# Mutating a helical minibinder against a pentacotripeptide-repeat protein

The target is the pentacotripeptide-repeat region of a PRORP domain-containing protein from Pentapetalae.

Target sequence: MLEKGPEPNLISYSCLIDGYFKSQNLENAFELYEELLNRKISPNIVCYSILTDGLCKRGLMTEASLAFHCAKDRRLVPDVIAYAILILGYCKVGNVVEGQMWYERMLRDGIVPDDVMKTTIVEPYLKRD

Starting binder, 63 residues: SFAEEPREMMMRQFRRKLREGGKEAGIRSLELQVMFFRLFAGDDPEVREVIREFEELIERLKQ

In silico complex, binder last:
């Protein structure tokens, strides 16, 4: 960690972006994300998860899935939380078929569901196996 | 190719929006998807080509 000074960093941007999503201000959230990119700050998987979660809560599932694919293109490693955001998002908008497909993709990628995913997503929406 | 799955996802969403809300809804859906895809993907040439293809589709639909 060699960067210094009072300038905004990835953590600061991610917190502000998350705050704008929670106050239902999608436009300002993405303006801050664009500013983050213009400052040459590299997003990490947590930042992408904030973006995908914000899109999912607005029902913008295709856009959330595009963000997920682009995180992998940037060589970021999705974790169980990143997958859970998409799977639950699809289930909540009524697209359980797509939620199941993403769950199976998570398994193929070697990510094991934790107890929280089993009780909050798998049991209520997906098959119990 | 990496860009093929996003292309299929965008086309599937576009066709769904056309069925549900007509031509104007389909065009708006594509415009939103292109905006986010451009923001997320950065400078990848395969992604830029997909974006160009969808921008051309949008223009044809507006004619």

The site lies on the target's helices. It has a hydrophobic patch that includes Phe30, Tyr33, Leu55, Leu66, Ala67 and Cys70, alongside polar and charged residues such as Thr62, Glu63, His69, Asp73, Arg74 and Arg105. At the start, the binder's first helix runs along target Thr62, Leu66 and His69, while its second helix lays Phe36, Phe37, Leu39 and Phe40 over the patch.

All structures and outcomes here are computed rather than measured, with each effect judged by comparing predicted interfaces. Every round mutates the best design so far, called the incumbent.

## Round 1: F36D

F36D is predicted to bind more weakly than the starting design, which remains the incumbent. Binder Phe36 rests against target Phe30, Leu55 and Glu63, whereas the aspartate variant cannot be placed reliably. A likely reason is that a short carboxylate leaves the hydrophobic surface uncovered and brings negative charge close to Glu63.

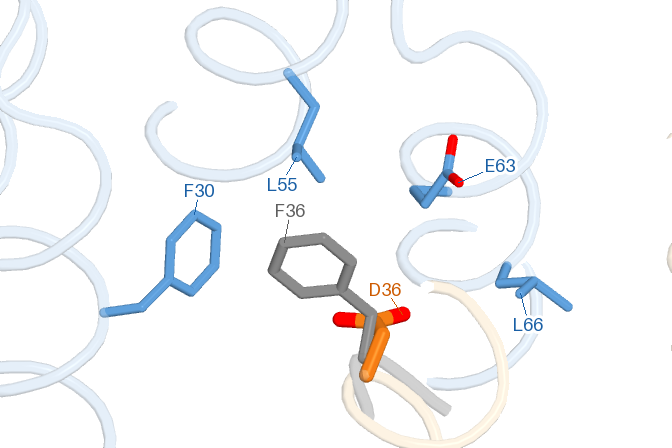
F36D laid onto the earlier pose, with the old side chain in gray, the new one in orange, and target Phe30, Leu55, Glu63 and Leu66 in blue. Throughout, dashed lines are the polar contacts of just the one model drawn; some don't hold up in repeat predictions, and the text doesn't count them.

## Round 2: F2K and L39H

Together, F2K and L39H come out behind in the prediction and are dropped. Binder Phe2, in a loop, lies against target His69 and Asp73, and Leu39, on the second helix, meets target Phe30 and Glu34. With both replaced, the binding mode is uncertain. Each mutation trades a hydrophobic side chain for a more polar one, and either could be responsible.

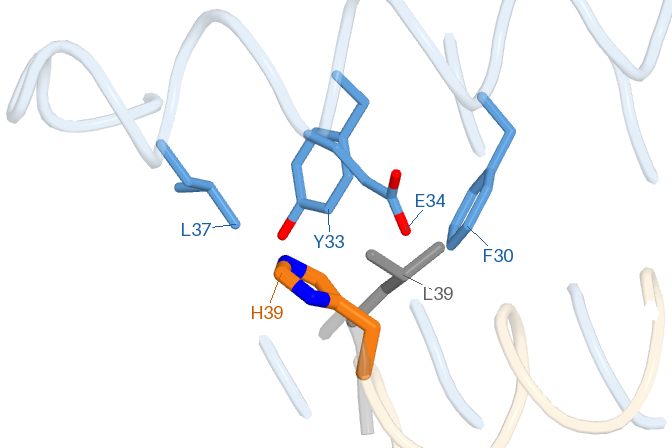
L39H beside target Phe30, Tyr33, Glu34 and Leu37.

## Round 3: Q13D and L32R

Combining Q13D with L32R gives a predicted gain, and both pass into the new incumbent. On the binder's first helix, Asp13 touches and hydrogen-bonds to target Thr62, just as glutamine does. On the second, Arg32 keeps leucine's contacts with target Leu60 and Glu63 and adds a salt bridge to Glu63.

Arginine plausibly suits this spot because its long stem can pack while its charged tip pairs with the acid. That is the visible difference, but neither mutation is tested alone, so the credit belongs to the pair.

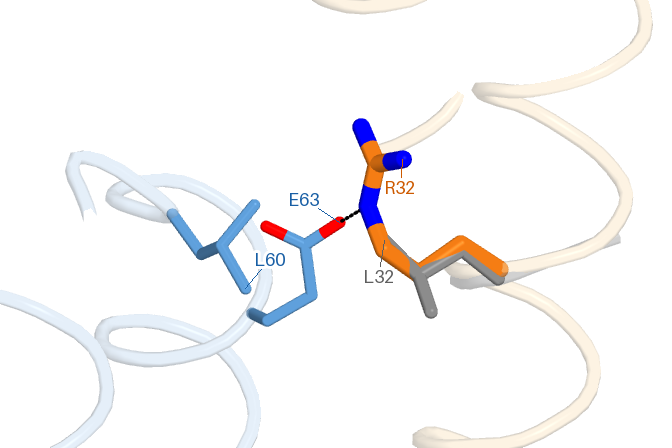
L32R with target Leu60 and Glu63.

## Round 4: M10L and R32M

M10L plus R32M is predicted to diminish binding sharply, so the incumbent stands. Binder Met10 normally sits on target Leu66, and Arg32 contacts target Leu60 and pairs with Glu63. The double mutant has no dependable docking arrangement. Methionine cannot form the salt bridge, and a branched leucine may fit against Leu66 less well than a flexible methionine, but these effects cannot be separated.

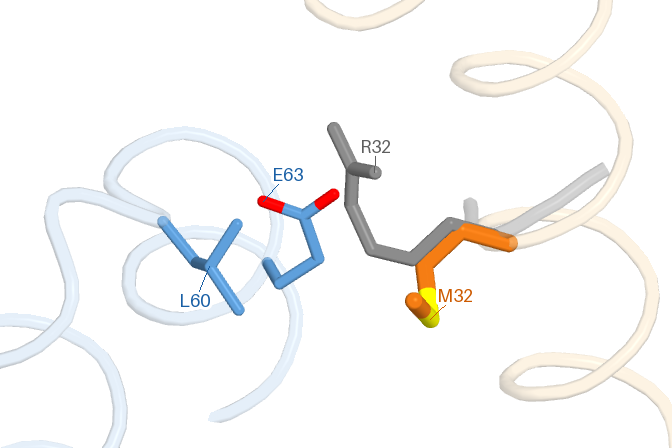
R32M overlaid on the earlier pose, near target Leu60 and Glu63.

## Round 5: A41Y

With A41Y the design is predicted to bind more tightly, and it becomes the incumbent. Binder Ala41, on the second helix, only grazes target Cys70. Tyrosine reaches far enough to pack against Cys70 and Asp73 and to hydrogen-bond with Asp73. A ring tipped with a hydroxyl seems well matched to this border between nonpolar and charged surface.

The neighbours adjust too. Binder Met9 picks up target Leu66, and Phe40 gains a backbone hydrogen bond to target Tyr33. Meanwhile, binder Phe2, Phe37 and Phe40 lose contact with target Asp73, Cys70 and Phe30, respectively.

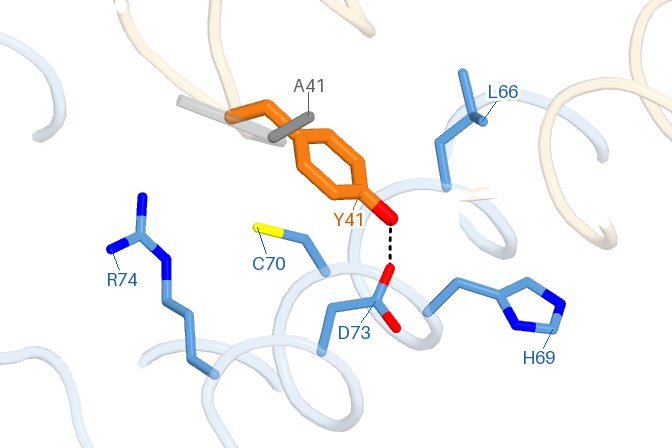
A41Y among target Leu66, His69, Cys70, Asp73 and Arg74.

## Round 6: Y41K

Y41K brings a large predicted loss and is discarded. Where binder Tyr41 packs against target Cys70 and Asp73 and hydrogen-bonds to the latter, lysine leaves the complex without a trustworthy structure. One might expect it to pair with Asp73, but it lacks the ring's broad surface, and nearby target Arg74 may repel it.

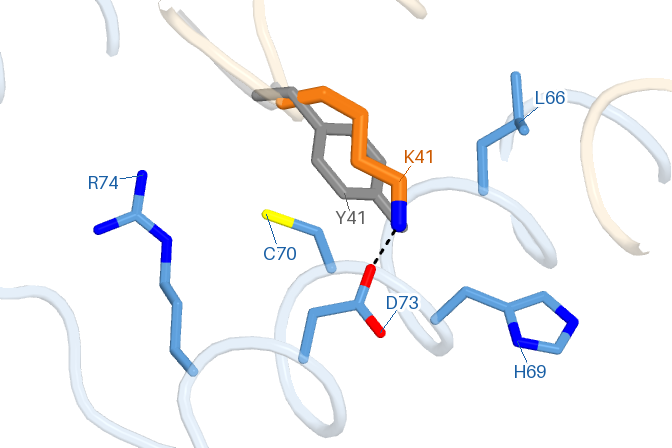
Y41K with target Leu66, His69, Cys70, Asp73 and Arg74.

## Round 7: M9L

M9L comes out ahead in the prediction and is carried forward. Binder Met9, on the first helix, touches target Thr62, Ser65, Leu66 and His69, and leucine keeps all but His69. Elsewhere, binder Phe36 loses its packing with target Leu55, as does binder Phe40 with target Tyr33.

The contacts do not explain the gain. Perhaps leucine, which favors helices and is less flexible than methionine, gives up less freedom on binding.

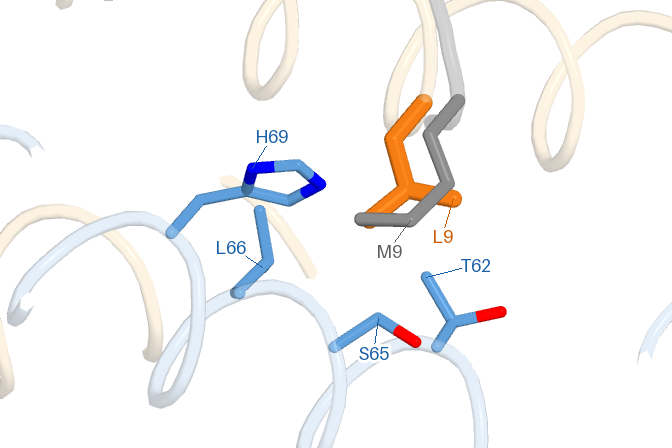
M9L against target Thr62, Ser65, Leu66 and His69.

## Round 8: P6V

P6V is predicted to be very harmful, and proline stays. In the incumbent, binder Pro6 sits early in the first helix and leans on target His69. With valine, the binder's position is poorly defined. Proline is often comfortable in a helix's first turn, so a beta-branched valine may disturb how this helix begins and meets the target.

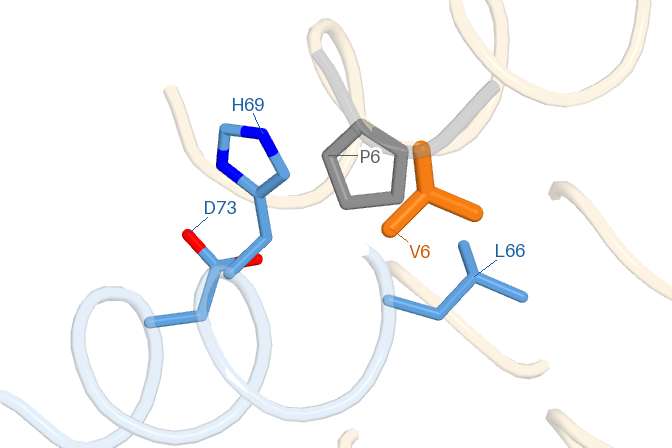
P6V superimposed on the earlier pose, with target Leu66, His69 and Asp73.

## Round 9: Y41K

Tried on the incumbent that now carries Leu9, Y41K is again predicted to bind much more weakly and is not kept. Besides its packing and its bond to target Asp73, binder Tyr41 here hydrogen-bonds to the backbone of target Cys70 and has a backbone hydrogen bond with target Arg74. Lysine once more yields no reliable complex, suggesting that the problem does not depend on whether position 9 is methionine or leucine.

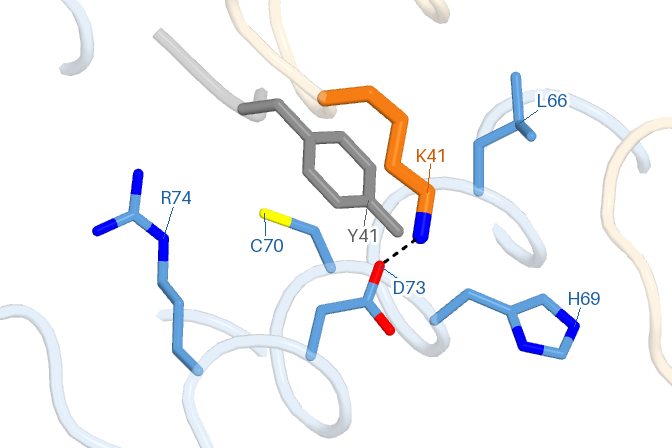
Y41K surrounded by target Leu66, His69, Cys70, Asp73 and Arg74.

## Round 10: Y41L

Y41L falls far behind in the prediction, leaving the incumbent unchanged. The leucine variant cannot be docked with confidence, so hydrophobicity alone appears insufficient at binder position 41. Leucine has neither tyrosine's flat ring to lay against target Cys70 and Asp73 nor a side-chain group that can hydrogen-bond.

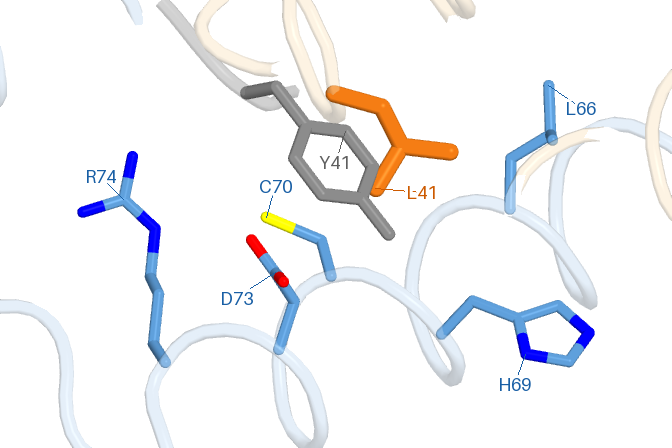
Y41L near target Leu66, His69, Cys70, Asp73 and Arg74.

## Round 11: F40L

F40L is predicted to boost binding and joins the incumbent. Binder Phe40, on the second helix, contacts target Leu51, Leu55, Leu66, Ala67 and Cys70. Leucine instead settles against Tyr33, Leu66 and Ala67, preserving the backbone hydrogen bonds to target Tyr33 and Arg74.

One helical turn away, binder Phe36 regains target Leu55 and also reaches Leu66. The smaller residue may be letting its neighbour seat better, which is a good reason to look beyond the mutated side chain when judging a change.

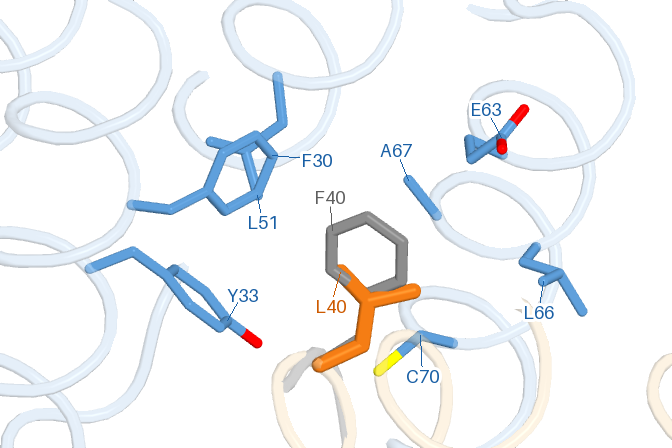
F40L amid target Phe30, Tyr33, Leu51, Glu63, Leu66, Ala67 and Cys70.

## Round 12: E5R and F36M

Pairing E5R with F36M produces a large predicted loss, and neither is retained. Binder Glu5 hydrogen-bonds to target His69 and forms a salt bridge with target Arg105. Arginine still touches His69, but it loses both polar interactions and puts positive charge beside Arg105. Binder Met36 keeps target Phe30, Leu55 and Glu63 but misses Leu66.

Among other shifts, binder Leu9 also leaves Leu66, and Gln33 loses its hydrogen bond to target Glu63, while binder Arg32 recovers a salt bridge to Glu63 that the incumbent lacks. Charge repulsion is a plausible contributor, though this round cannot divide the blame.

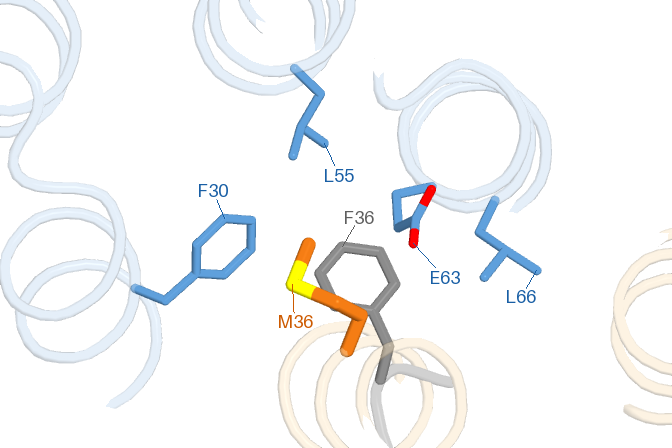
F36M with target Phe30, Leu55, Glu63 and Leu66.

## Round 13: Y41Q

Y41Q is predicted to diminish binding greatly, so tyrosine remains. Glutamine can hydrogen-bond, yet no convincing interface emerges to replace binder Tyr41's contacts with target Cys70, Asp73 and Arg74. Since alanine, lysine, leucine and glutamine all trail tyrosine, the position probably rewards its combination of reach, ring surface and hydrogen bonding.

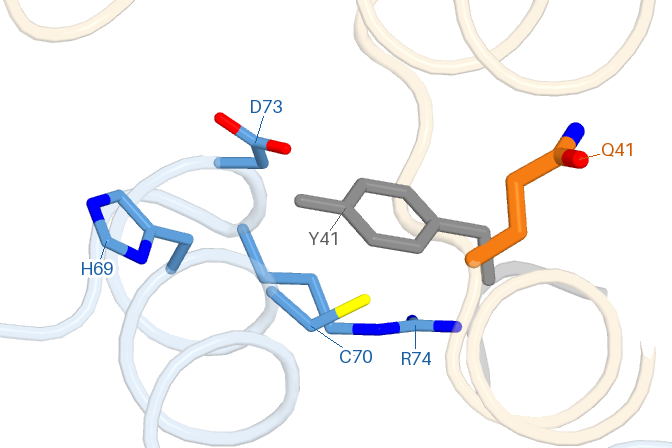
Y41Q beside target His69, Cys70, Asp73 and Arg74.

## Round 14: M35E

M35E is predicted to be harmless but no real help, and the incumbent keeps its methionine. Although binder position 35 is on the second helix, neither side chain makes lasting contact with the target, which probably explains why a new charge is tolerated. Binder Pro6 gains a contact with target Leu66, to no evident benefit.

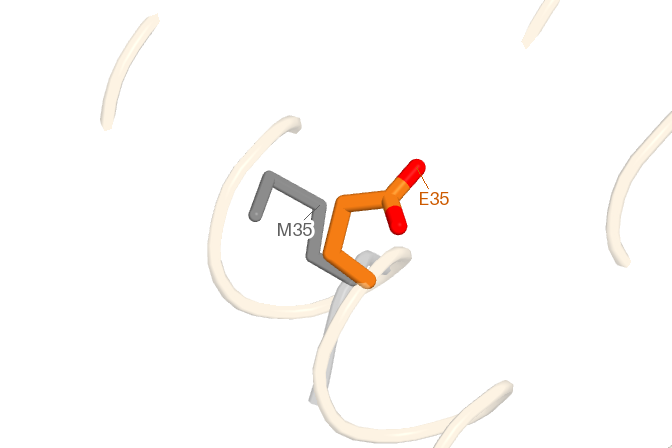
M35E, with no target residue close enough to be drawn.

## Round 15: R16K and F36M

The variant carrying R16K and F36M is predicted to bind more weakly and is set aside. On the binder's first helix, Arg16 only brushes target Thr62, and lysine has no consistent partner. Binder Met36 holds on to target Phe30, Glu63 and Leu66 but loses Leu55. Nearby, binder Leu39 loses target Tyr33, while Gln33 and Leu40 gain packing with target Glu63 and Cys70, respectively. Position 36 looks the likelier cause, but the pair alone cannot establish that.

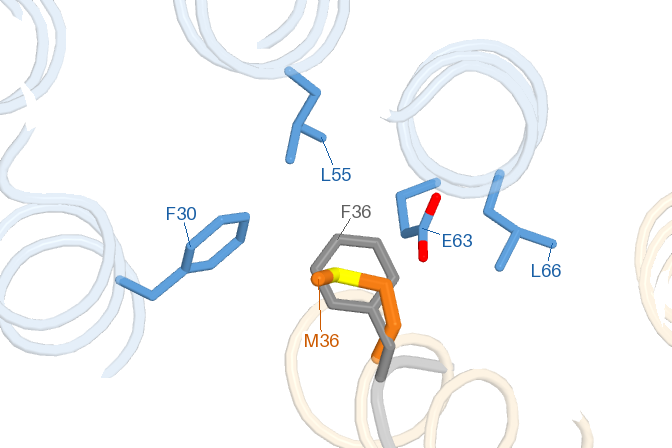
F36M facing target Phe30, Leu55, Glu63 and Leu66.

## Round 16: Q33N and F36K

Q33N with F36K comes out far behind in the prediction, and both are rejected. In the incumbent, binder Gln33 touches target Thr62 and hydrogen-bonds to Glu63, while Phe36 covers the hydrophobic patch. The variant's placement is too uncertain to read contacts from. Asparagine may be too short for that bond, and burying lysine's charge among target Phe30, Leu55 and Leu66 is probably costly even with Glu63 nearby.

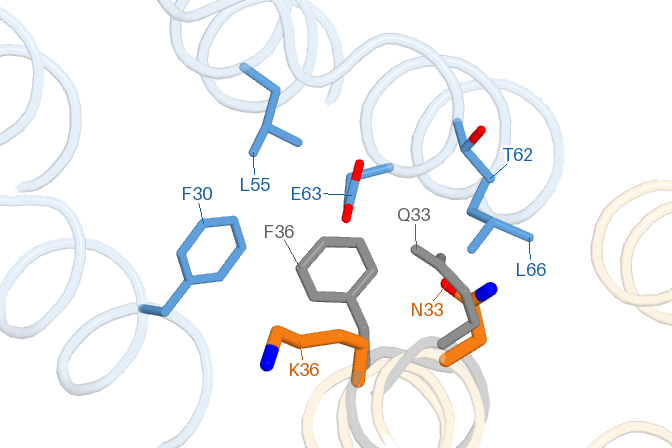
F36K and Q33N laid onto the earlier pose, with target Phe30, Leu55, Thr62, Glu63 and Leu66.

## Round 17: F36M

On its own, F36M is a predicted loss, so phenylalanine stays. Binder Met36 contacts target Phe30, Glu63 and Leu66 but not Leu55. Binder Leu39 also comes away from target Phe30 and Tyr33, although Leu40 gains target Cys70. The rigid ring probably fills this space and supports neighbouring contacts better than a slender chain does.

F36M could therefore account for round 15 by itself, while the steeper drop in round 12 suggests an added cost from E5R.

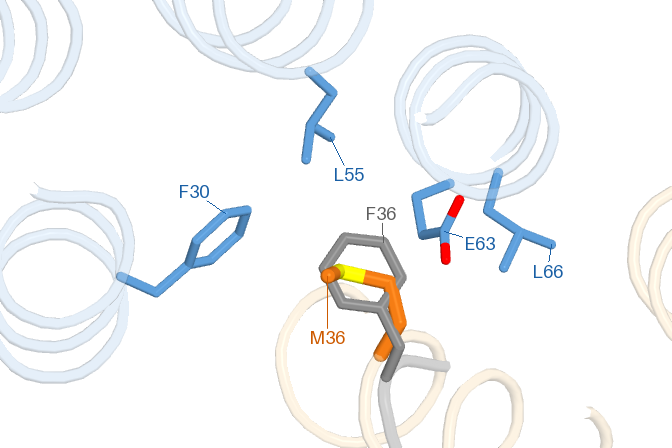
F36M next to target Phe30, Leu55, Glu63 and Leu66.

## Round 18: L9A

L9A is predicted to be harmful and is not adopted. In this incumbent, binder Leu9 lies against target Ser65, Leu66 and His69, whereas alanine just skims Thr62, Ser65 and Leu66. The salt bridge between binder Arg12 and target Glu98 also disappears. With leucine ahead of both alanine and methionine, this position seems to need enough bulk in a compact shape.

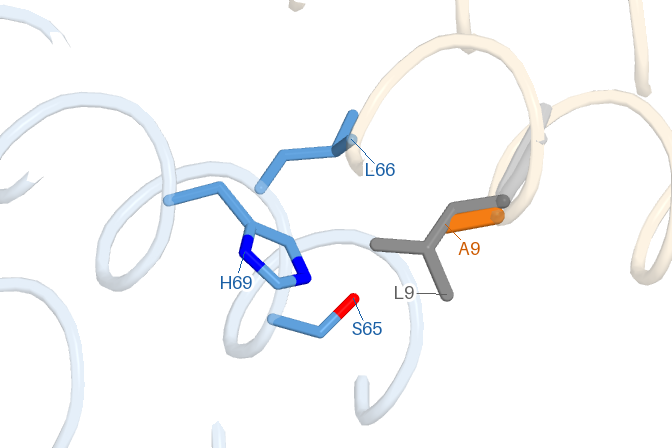
L9A with target Ser65, Leu66 and His69.

## The final design

The best design is the one from round 11, carrying M9L, Q13D, L32R, F40L and A41Y. It is predicted to bind much more tightly than the start, and its interface is modelled with confidence.

Final binder: SFAEEPRELMMRDFRRKLREGGKEAGIRSLERQVMFFRLLYGDDPEVREVIREFEELIERLKQ

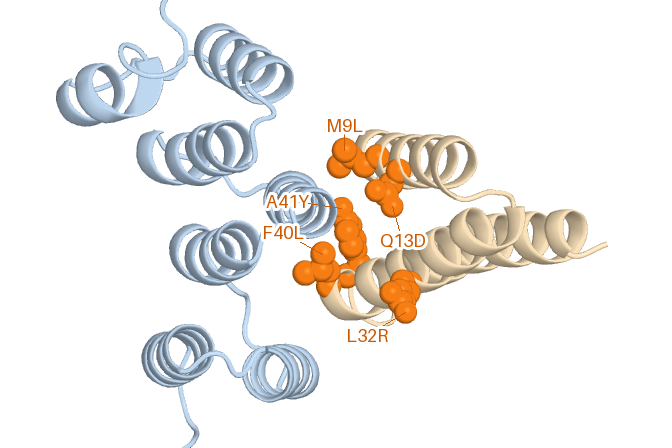
The whole final complex, with the target in pale blue, the binder in pale orange and the side chains that differ from the start as orange spheres.

## What this target wants from a binder

The predictions favor a second helix that covers the hydrophobic patch with well-fitted side chains. That means an aromatic Phe36 against target Phe30, Leu55 and Leu66, Leu39 beside target Phe30 and Tyr33, and leucine in preference to phenylalanine at position 40. Next to these, they strongly favor Tyr41, which combines packing with hydrogen bonds around target Cys70, Asp73 and Arg74.

On the first helix, they favor Pro6 by target His69 and a compact, hydrophobic Leu9, which joins Met10 on target Leu66. Polar partners complete the modelled interface: binder Glu5 with target His69 and Arg105, Arg12 with target Glu98, Asp13 with target Thr62, and Gln33 with target Glu63. None of these polar residues is tested alone. Asp13 and Arg32 are favored as a pair, although Arg32's salt bridge is absent from the final model.

The predictions argue against charge or methionine at binder position 36, lysine, leucine or glutamine at 41, valine at 6 and alanine at 9, and probably against a positive charge facing target Arg105. Position 35, which stays clear of the target, appears to have room for a change of chemistry.